Improving a nanobody against the Thoeris protein ThsB

The target is the Thoeris protein ThsB, a TIR-like domain-containing protein from unclassified Candidatus Margulisiibacteriota.

Target sequence: MKNKTLYCSYYYKHRSEYDNITKIYAGTGSLSIQNKDFCEDNPRKLLTQMQLEIQNYMNPADTLVMLIEDDTHNKGLAQFMINYAAQKDKEVVAIFLPGKALCKIPPALIDLNFKRYKKLSLIKYDDESIIDSLNGIYSWDD

Starting nanobody, numbered sequentially along the chain: QVQLQESGGGLVQAGGSLRLSCAASGSINSNNLVGWYRQAPGKQREFVAISWDENIQYAGSVKGRFTISRDNAKNTVYLQMNSLEPEDTAVYYCNVLRRTNKYWGQGTQVTVSA

The two are predicted to dock like this:
Amino acid sequence: MKNKTLYCSYYYKHRSEYDNITKIYAGTGSLSIQNKDFCEDNPRKLLTQMQLEIQNYMNPADTLVMLIEDDTHNKGLAQFMINYAAQKDKEVVAIFLPGKALCKIPPALIDLNFKRYKKLSLIKYDDESIIDSLNGIYSWDD
Amino acid sequence: QVQLQESGGGLVQAGGSLRLSCAASGSINSNNLVGWYRQAPGKQREFVAISWDENIQYAGSVKGRFTISRDNAKNTVYLQMNSLEPEDTAVYYCNVLRRTNKYWGQGTQVTVSA
Repeated sequence: MKNKTLYCSYYYKHRSEYDNITKIYAGTGSLSIQNKDFCEDNPRKLLTQMQLEIQNYMNPADTLVMLIEDDTHNKGLAQFMINYAAQKDKEVVAIFLPGKALCKIPPALIDLNFKRYKKLSLIKYDDESIIDSLNGIYSWDD
Repeated sequence: QVQLQESGGGLVQAGGSLRLSCAASGSINSNNLVGWYRQAPGKQREFVAISWDENIQYAGSVKGRFTISRDNAKNTVYLQMNSLEPEDTAVYYCNVLRRTNKYWGQGTQVTVSA
């Protein structure tokens, strides 16, 4: 049985959207899911300490799943996670939260598109798009 | 597969305007991210403009002067470039991102003389 480990980046106030993603992914067939999550900045920690913790959680993961909201484009840790995931050849799935389709796209995602990073998905939050992206289904015209 | 073809480039004096077009051979829709990037001689490729649904973003160096638009019925993306400066001289490329697939055009040269 294949396992795909997700590292999900989200703020704690979006826990319900995170929970739905884990439910959808577990229900999509033969793939086993191992979820590692790290949610939100902690203002009581040094930036370098947070970066090391993120690396430790992300290292065993196959996929970065990032829930995008209004302020994500301004967060240095979000840019760090995206760039680190790409540096380690991991899938990057950016999911724009409900009602957030108009928020600014994080600069690191724009840069990955410019660099033609193949393992990048930008989607709106809906169950079918999430399932397709996490299962790696790639089609222009299907 | 989708093929992209840019057109509308050329030589223009500073302060002038150009309208670039990018024709796609297949369907594009509002859920597809479309964008314009450019590469000047001796420089890295640089972000210019992105459109995804109603989300439109510009590089700071072109904001207020350039406008990205699209006509999904014609499968065409546009870049209206006003108040051109010599620093805008570059080969301009369009791209389309459909989930995990990326398509790029061949590029069209824009040259802005002082």

All structures and binding outcomes here are computed by a model, not measured.

In the first round, L33F with L97M may render the binder far more potent at binding the target than the starting sequence. In CDR1, L33 only grazes the target, whereas F33 rests against target F96, L122 and I123. In CDR3, M97 keeps leucine's contact with target L122 and adds N113 and L120. The aromatic ring and flexible methionine probably fill this largely hydrophobic surface better, though this round cannot separate their contributions. The variant becomes the parent sequence, the baseline for the next comparison.

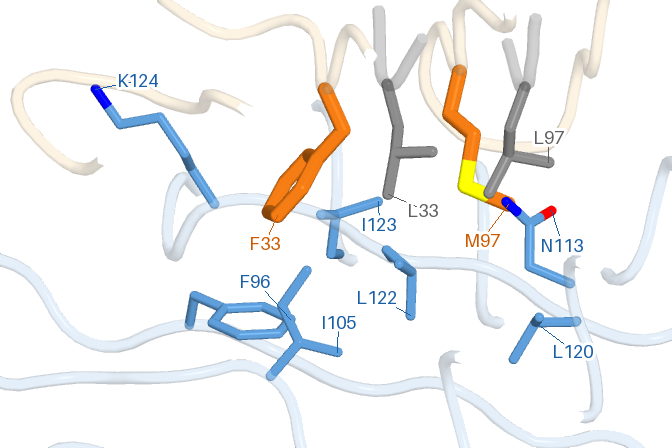
L33F and L97M near target F96, L120, L122 and I123, with old side chains gray, new ones orange and target residues blue. Only one of the repeated predictions is pictured each time, with dashes for its possible hydrogen bonds; the text counts only contacts that most of the models share.

For the T100F variant, predicted affinity falls sharply relative to the parent sequence. In CDR3, T100 touches target S133 and Y138 and hydrogen bonds to the backbone of I137. The ring keeps both contacts and adds target D132 and G136, but cannot form the bond. Trading a hydrogen bond for bulk beside an acidic residue may be the cost, and the replacement is dropped.

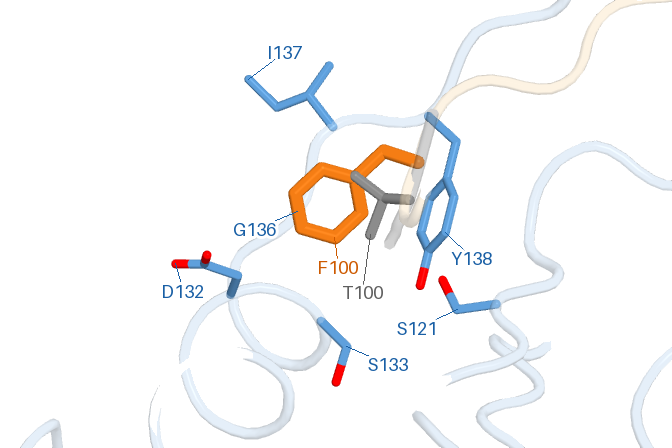
T100F beside target D132, S133, I137 and Y138.

Variant D53Y with Y103L is predicted to be strongly affinity-lowering. In the parent sequence, D53 of CDR2 forms a salt bridge with target K124, and the backbone of Y103 in CDR3 hydrogen bonds to target D141. Tyrosine removes the charge and adds bulk, but the model cannot place this variant reliably, so the cause is uncertain. Neither replacement is kept.

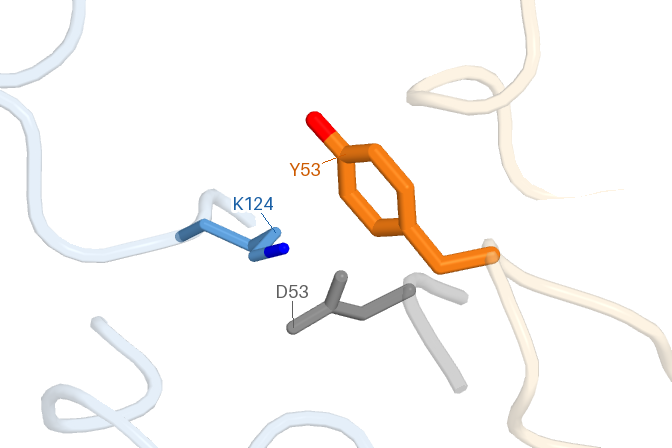
D53Y beside target K124.

F33E with K102I greatly weakens predicted binding. Glutamate puts a charge where the binder's ring meets target F96, L122 and I123, while isoleucine in CDR3 cannot make lysine's side-chain hydrogen bonds to the backbone of target K118 and L120. Either could hurt, and no dependable bound structure emerges. The parent sequence stands.

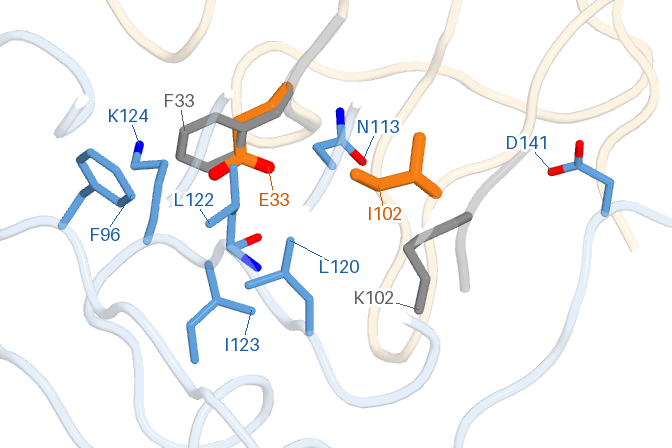
K102I and F33E, laid onto the earlier design's pose, near target F96, L120, L122 and I123.

Now, when it comes to R99N, predicted binding gets better. In CDR3, R99 lies against target I123, hydrogen bonds to S129 and forms a salt bridge with D132. Asparagine gives up the bridge but still touches target D132, and its backbone hydrogen bonds to target S121. A shorter side chain may let the loop settle more comfortably against that strand. R99N joins the parent sequence.

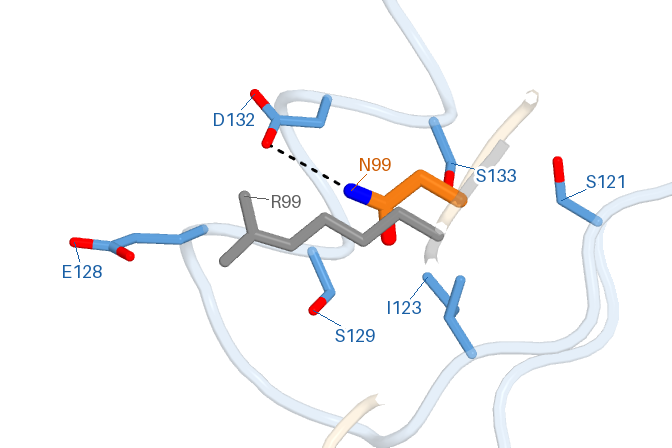
R99N near target S121, I123, S129 and D132.

W52N may render the binder less potent than the parent sequence. In CDR2, W52 covers target F96, C103 and I105, while asparagine touches only K124, and the binder's neighboring D53 loses its salt bridge. A small polar side chain seems a poor substitute for a broad ring on this nonpolar patch, so tryptophan stays.

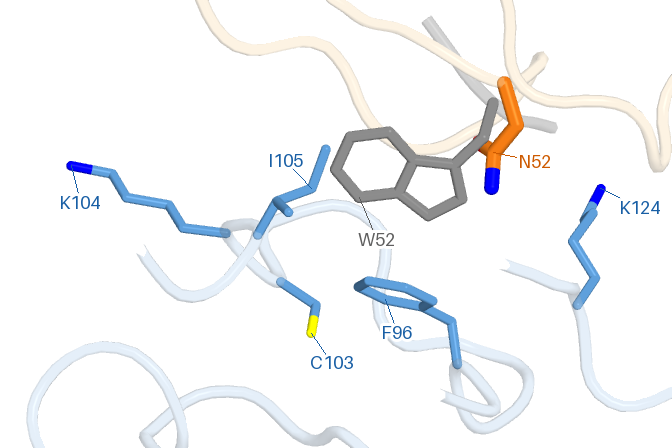
W52N near target F96, C103, I105 and K124.

For the variant combining T100F and N101M, predicted affinity rises. F100 now reaches target E91, K119, L120 and S121 as well as S133 and Y138. M101 leans on target Y138, where asparagine had no lasting contact. Elsewhere, binder V2 and N32 meet target W140, and binder S30 hydrogen bonds to target K124 as the D53 salt bridge disappears.

The ring sits differently than in the earlier T100F round, perhaps because of M101, the inherited N99 or both. A replacement's value can depend on its neighbors. Both replacements enter the parent sequence.

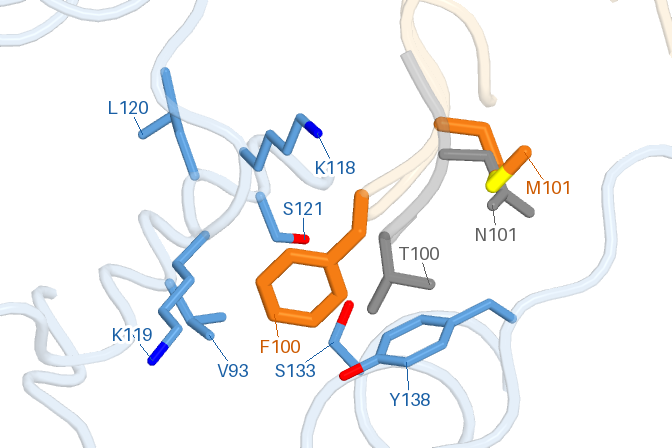
T100F and N101M near target K119, L120, S121, S133 and Y138.

Variant I28T with R98K is predicted to be strongly affinity-lowering. Position 28 in CDR1 makes no lasting contact either way. In CDR3, R98 lies against target W140, and lysine loses this contact, as do binder V2 and N32. The bond from binder S30 to target K124 also goes. Arginine's flat charged group may suit the tryptophan better, but I28T could equally disturb its own loop. Both are discarded.

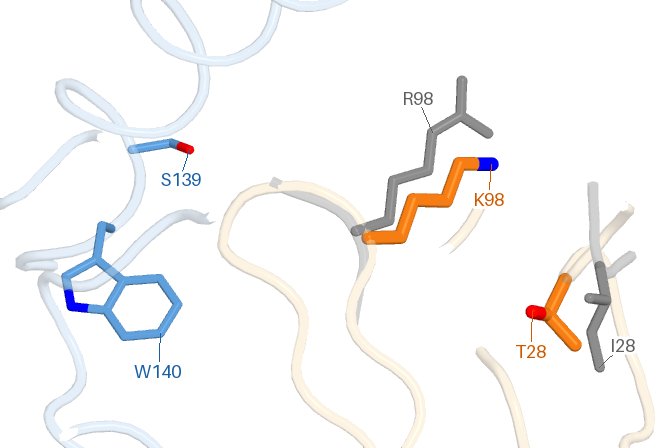
R98K and I28T, with target S139 and W140.

S30N with F33E greatly weakens modelled binding. These CDR1 replacements alter the serine that hydrogen bonds to target K124 and again put a charge against target F96, L122 and I123. The model finds no convincing bound arrangement, as with the earlier F33E variant. That makes glutamate the likely culprit, although it is never tried alone. The parent sequence is unchanged.

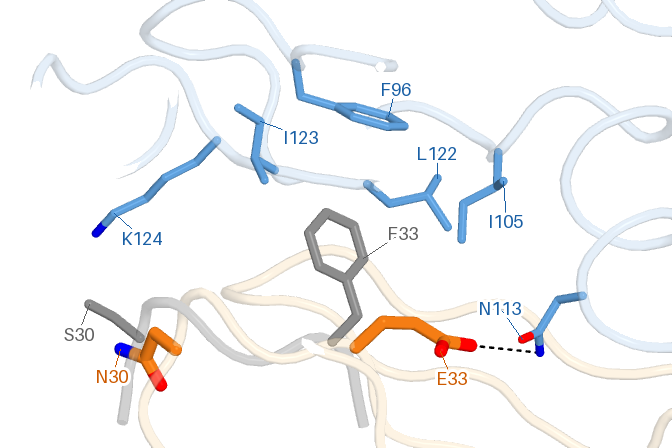
F33E and S30N near target F96, L122, I123 and K124.

When it comes to G26S with K102N, predicted binding stays about where it was. In CDR1, G26 only brushes target W140, and serine makes no lasting contact. N102 exchanges lysine's hydrogen bond to the backbone of target L120 for one to target N113, suggesting that a polar group can serve here without a positive charge. The pair is not adopted.

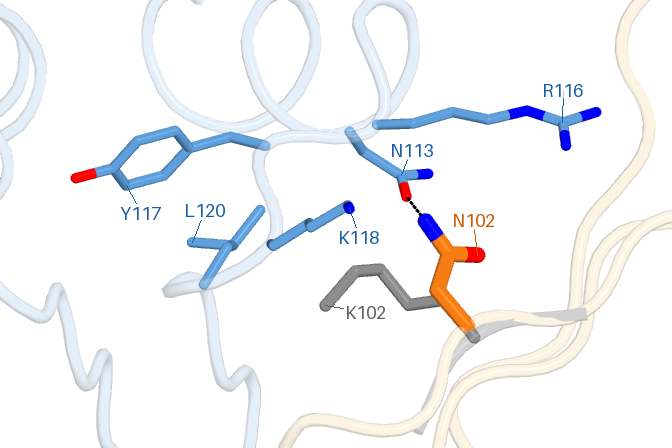
K102N near target N113, K118 and L120.

S27V with D53A may leave the binder about as potent as the parent sequence. V27 in CDR1 loses a backbone hydrogen bond to target W140, and binder V2, N32 and V96 also leave that residue, while binder F100 gains it. D53 now hardly reaches target K124, so alanine has little to lose. The parent sequence is retained.

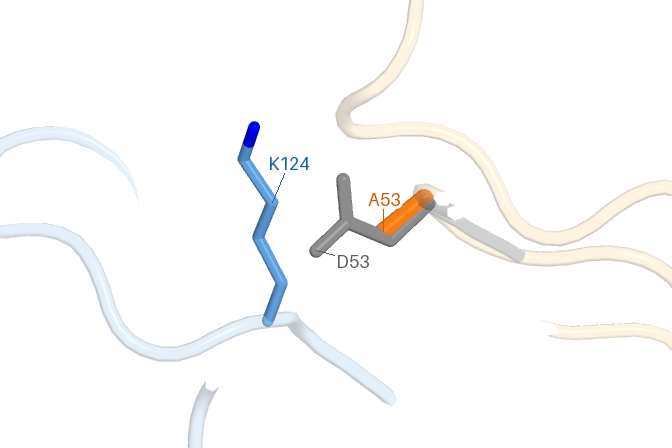
D53A beside target K124.

For the D53F variant, predicted affinity falls steeply. The ring presses against target K124, while binder S30 loses its hydrogen bond to that lysine and binder V2 and N32 lose target W140. Since the alanine variant is tolerated and the tyrosine variant fares badly, bulk looks more troublesome here than loss of charge. D53 stays.

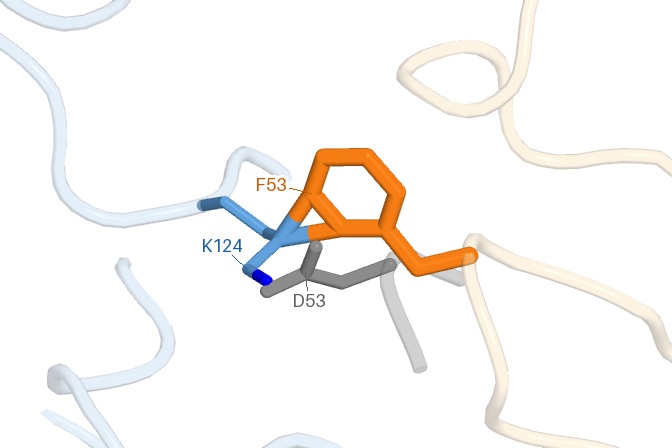
D53F beside target K124.

Variant N32D with F33L is predicted to be strongly affinity-lowering. In CDR1, D32 still touches target W140, but leucine gives up the ring's close fit against target F96, L122 and I123. Binder W52 shifts toward the latter two and away from target C103 and K104. The smaller side chain probably underfills the patch, and the new charge may add to the cost. Neither is kept.

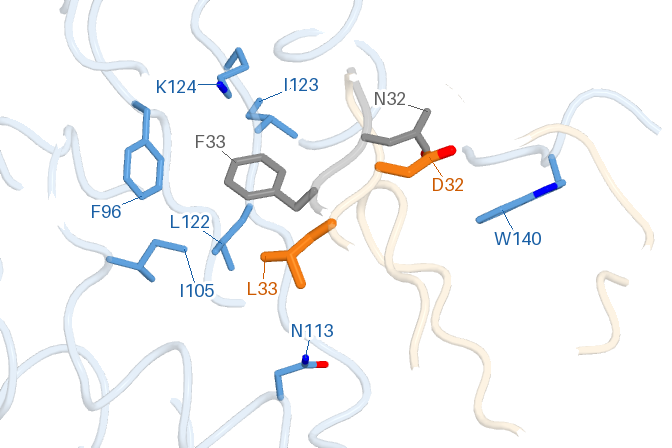
F33L and N32D near target F96, L122, I123 and W140.

F33L with N99Y weakens predicted binding. L33 again barely reaches the target, and binder W52 shifts similarly. Y99 spreads across target I123, S129, D132, S133 and Y138 and makes a backbone hydrogen bond to S121, but loses asparagine's bonds to target S133 and the S129 backbone. Its broader contact does not rescue the pair, and its own effect is unresolved. The parent sequence holds.

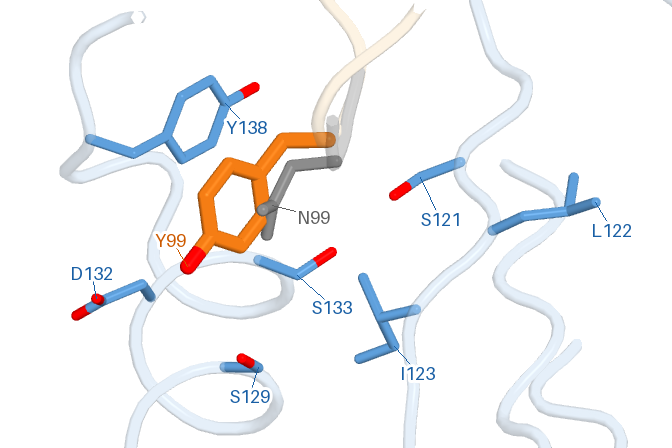
N99Y near target S121, I123, S129, D132, S133 and Y138.

Now, with W52F, predicted binding gets much worse. Phenylalanine keeps target F96 but trades C103, K104 and I105 for I123 and K124, while binder F33 loses target I123. Like asparagine, it apparently cannot span what tryptophan covers, though the contacts do not explain why its penalty is larger. W52 is retained.

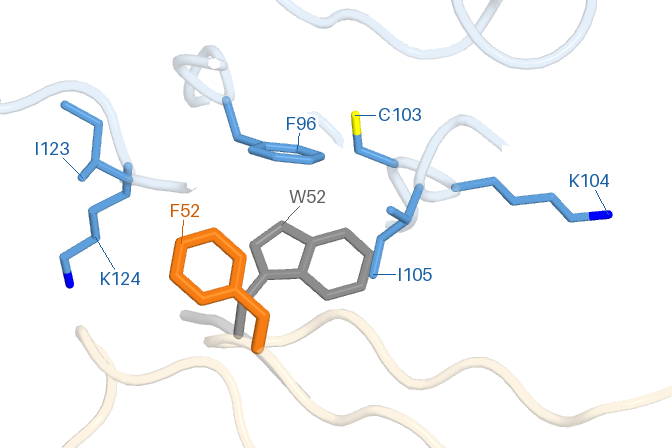
W52F near target F96, C103, K104, I105, I123 and K124.

S27T with Y103V may leave the binder roughly as potent as the parent sequence. T27 loses the backbone hydrogen bond to target W140 and only skims W140 and D142. V103 touches target W140 as tyrosine does, suggesting that this contact needs no ring. The pair is not carried forward.

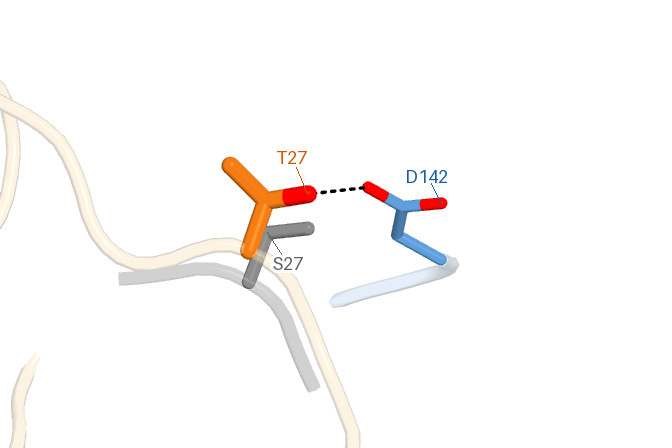
S27T near target D142.

The best design overall carries L33F, L97M, R99N, T100F and N101M. It is predicted to bind far better than the starting nanobody, with moderate confidence in the modelled interface.

Final sequence: QVQLQESGGGLVQAGGSLRLSCAASGSINSNNFVGWYRQAPGKQREFVAISWDENIQYAGSVKGRFTISRDNAKNTVYLQMNSLEPEDTAVYYCNVMRNFMKYWGQGTQVTVSA

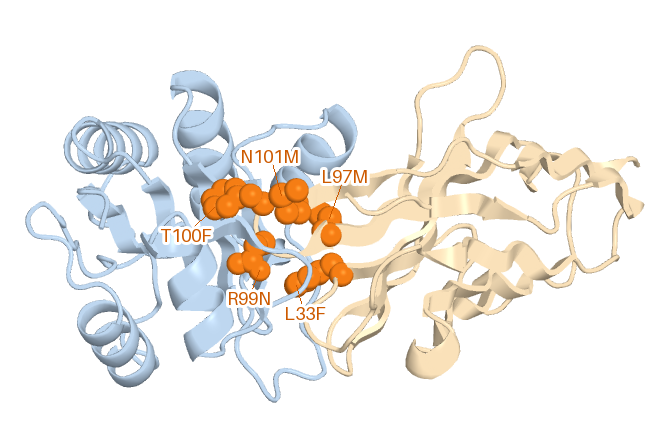
The final complex, with the target pale blue, the binder pale orange and side chains that differ from the start as orange spheres.

Against this target, the predictions favor large aromatic side chains on the hydrophobic surface: binder F33 against target F96, L122 and I123, and binder W52 against target F96, C103 and I105. Binder M97 sits alongside on target L122, although its benefit is not isolated. In CDR3, they favor asparagine over arginine at 99, together with F100 and M101 around target Y138. Binder R98 on target W140 and S30 bonded to target K124 appear worth keeping, on less direct evidence.

The predictions disfavor smaller or charged residues at binder position 33, smaller residues at 52, aromatic bulk at 53, and F100 next to the original R99 and N101. Binder positions 26, 27, 102 and 103 tolerate some paired replacements, without a predicted gain.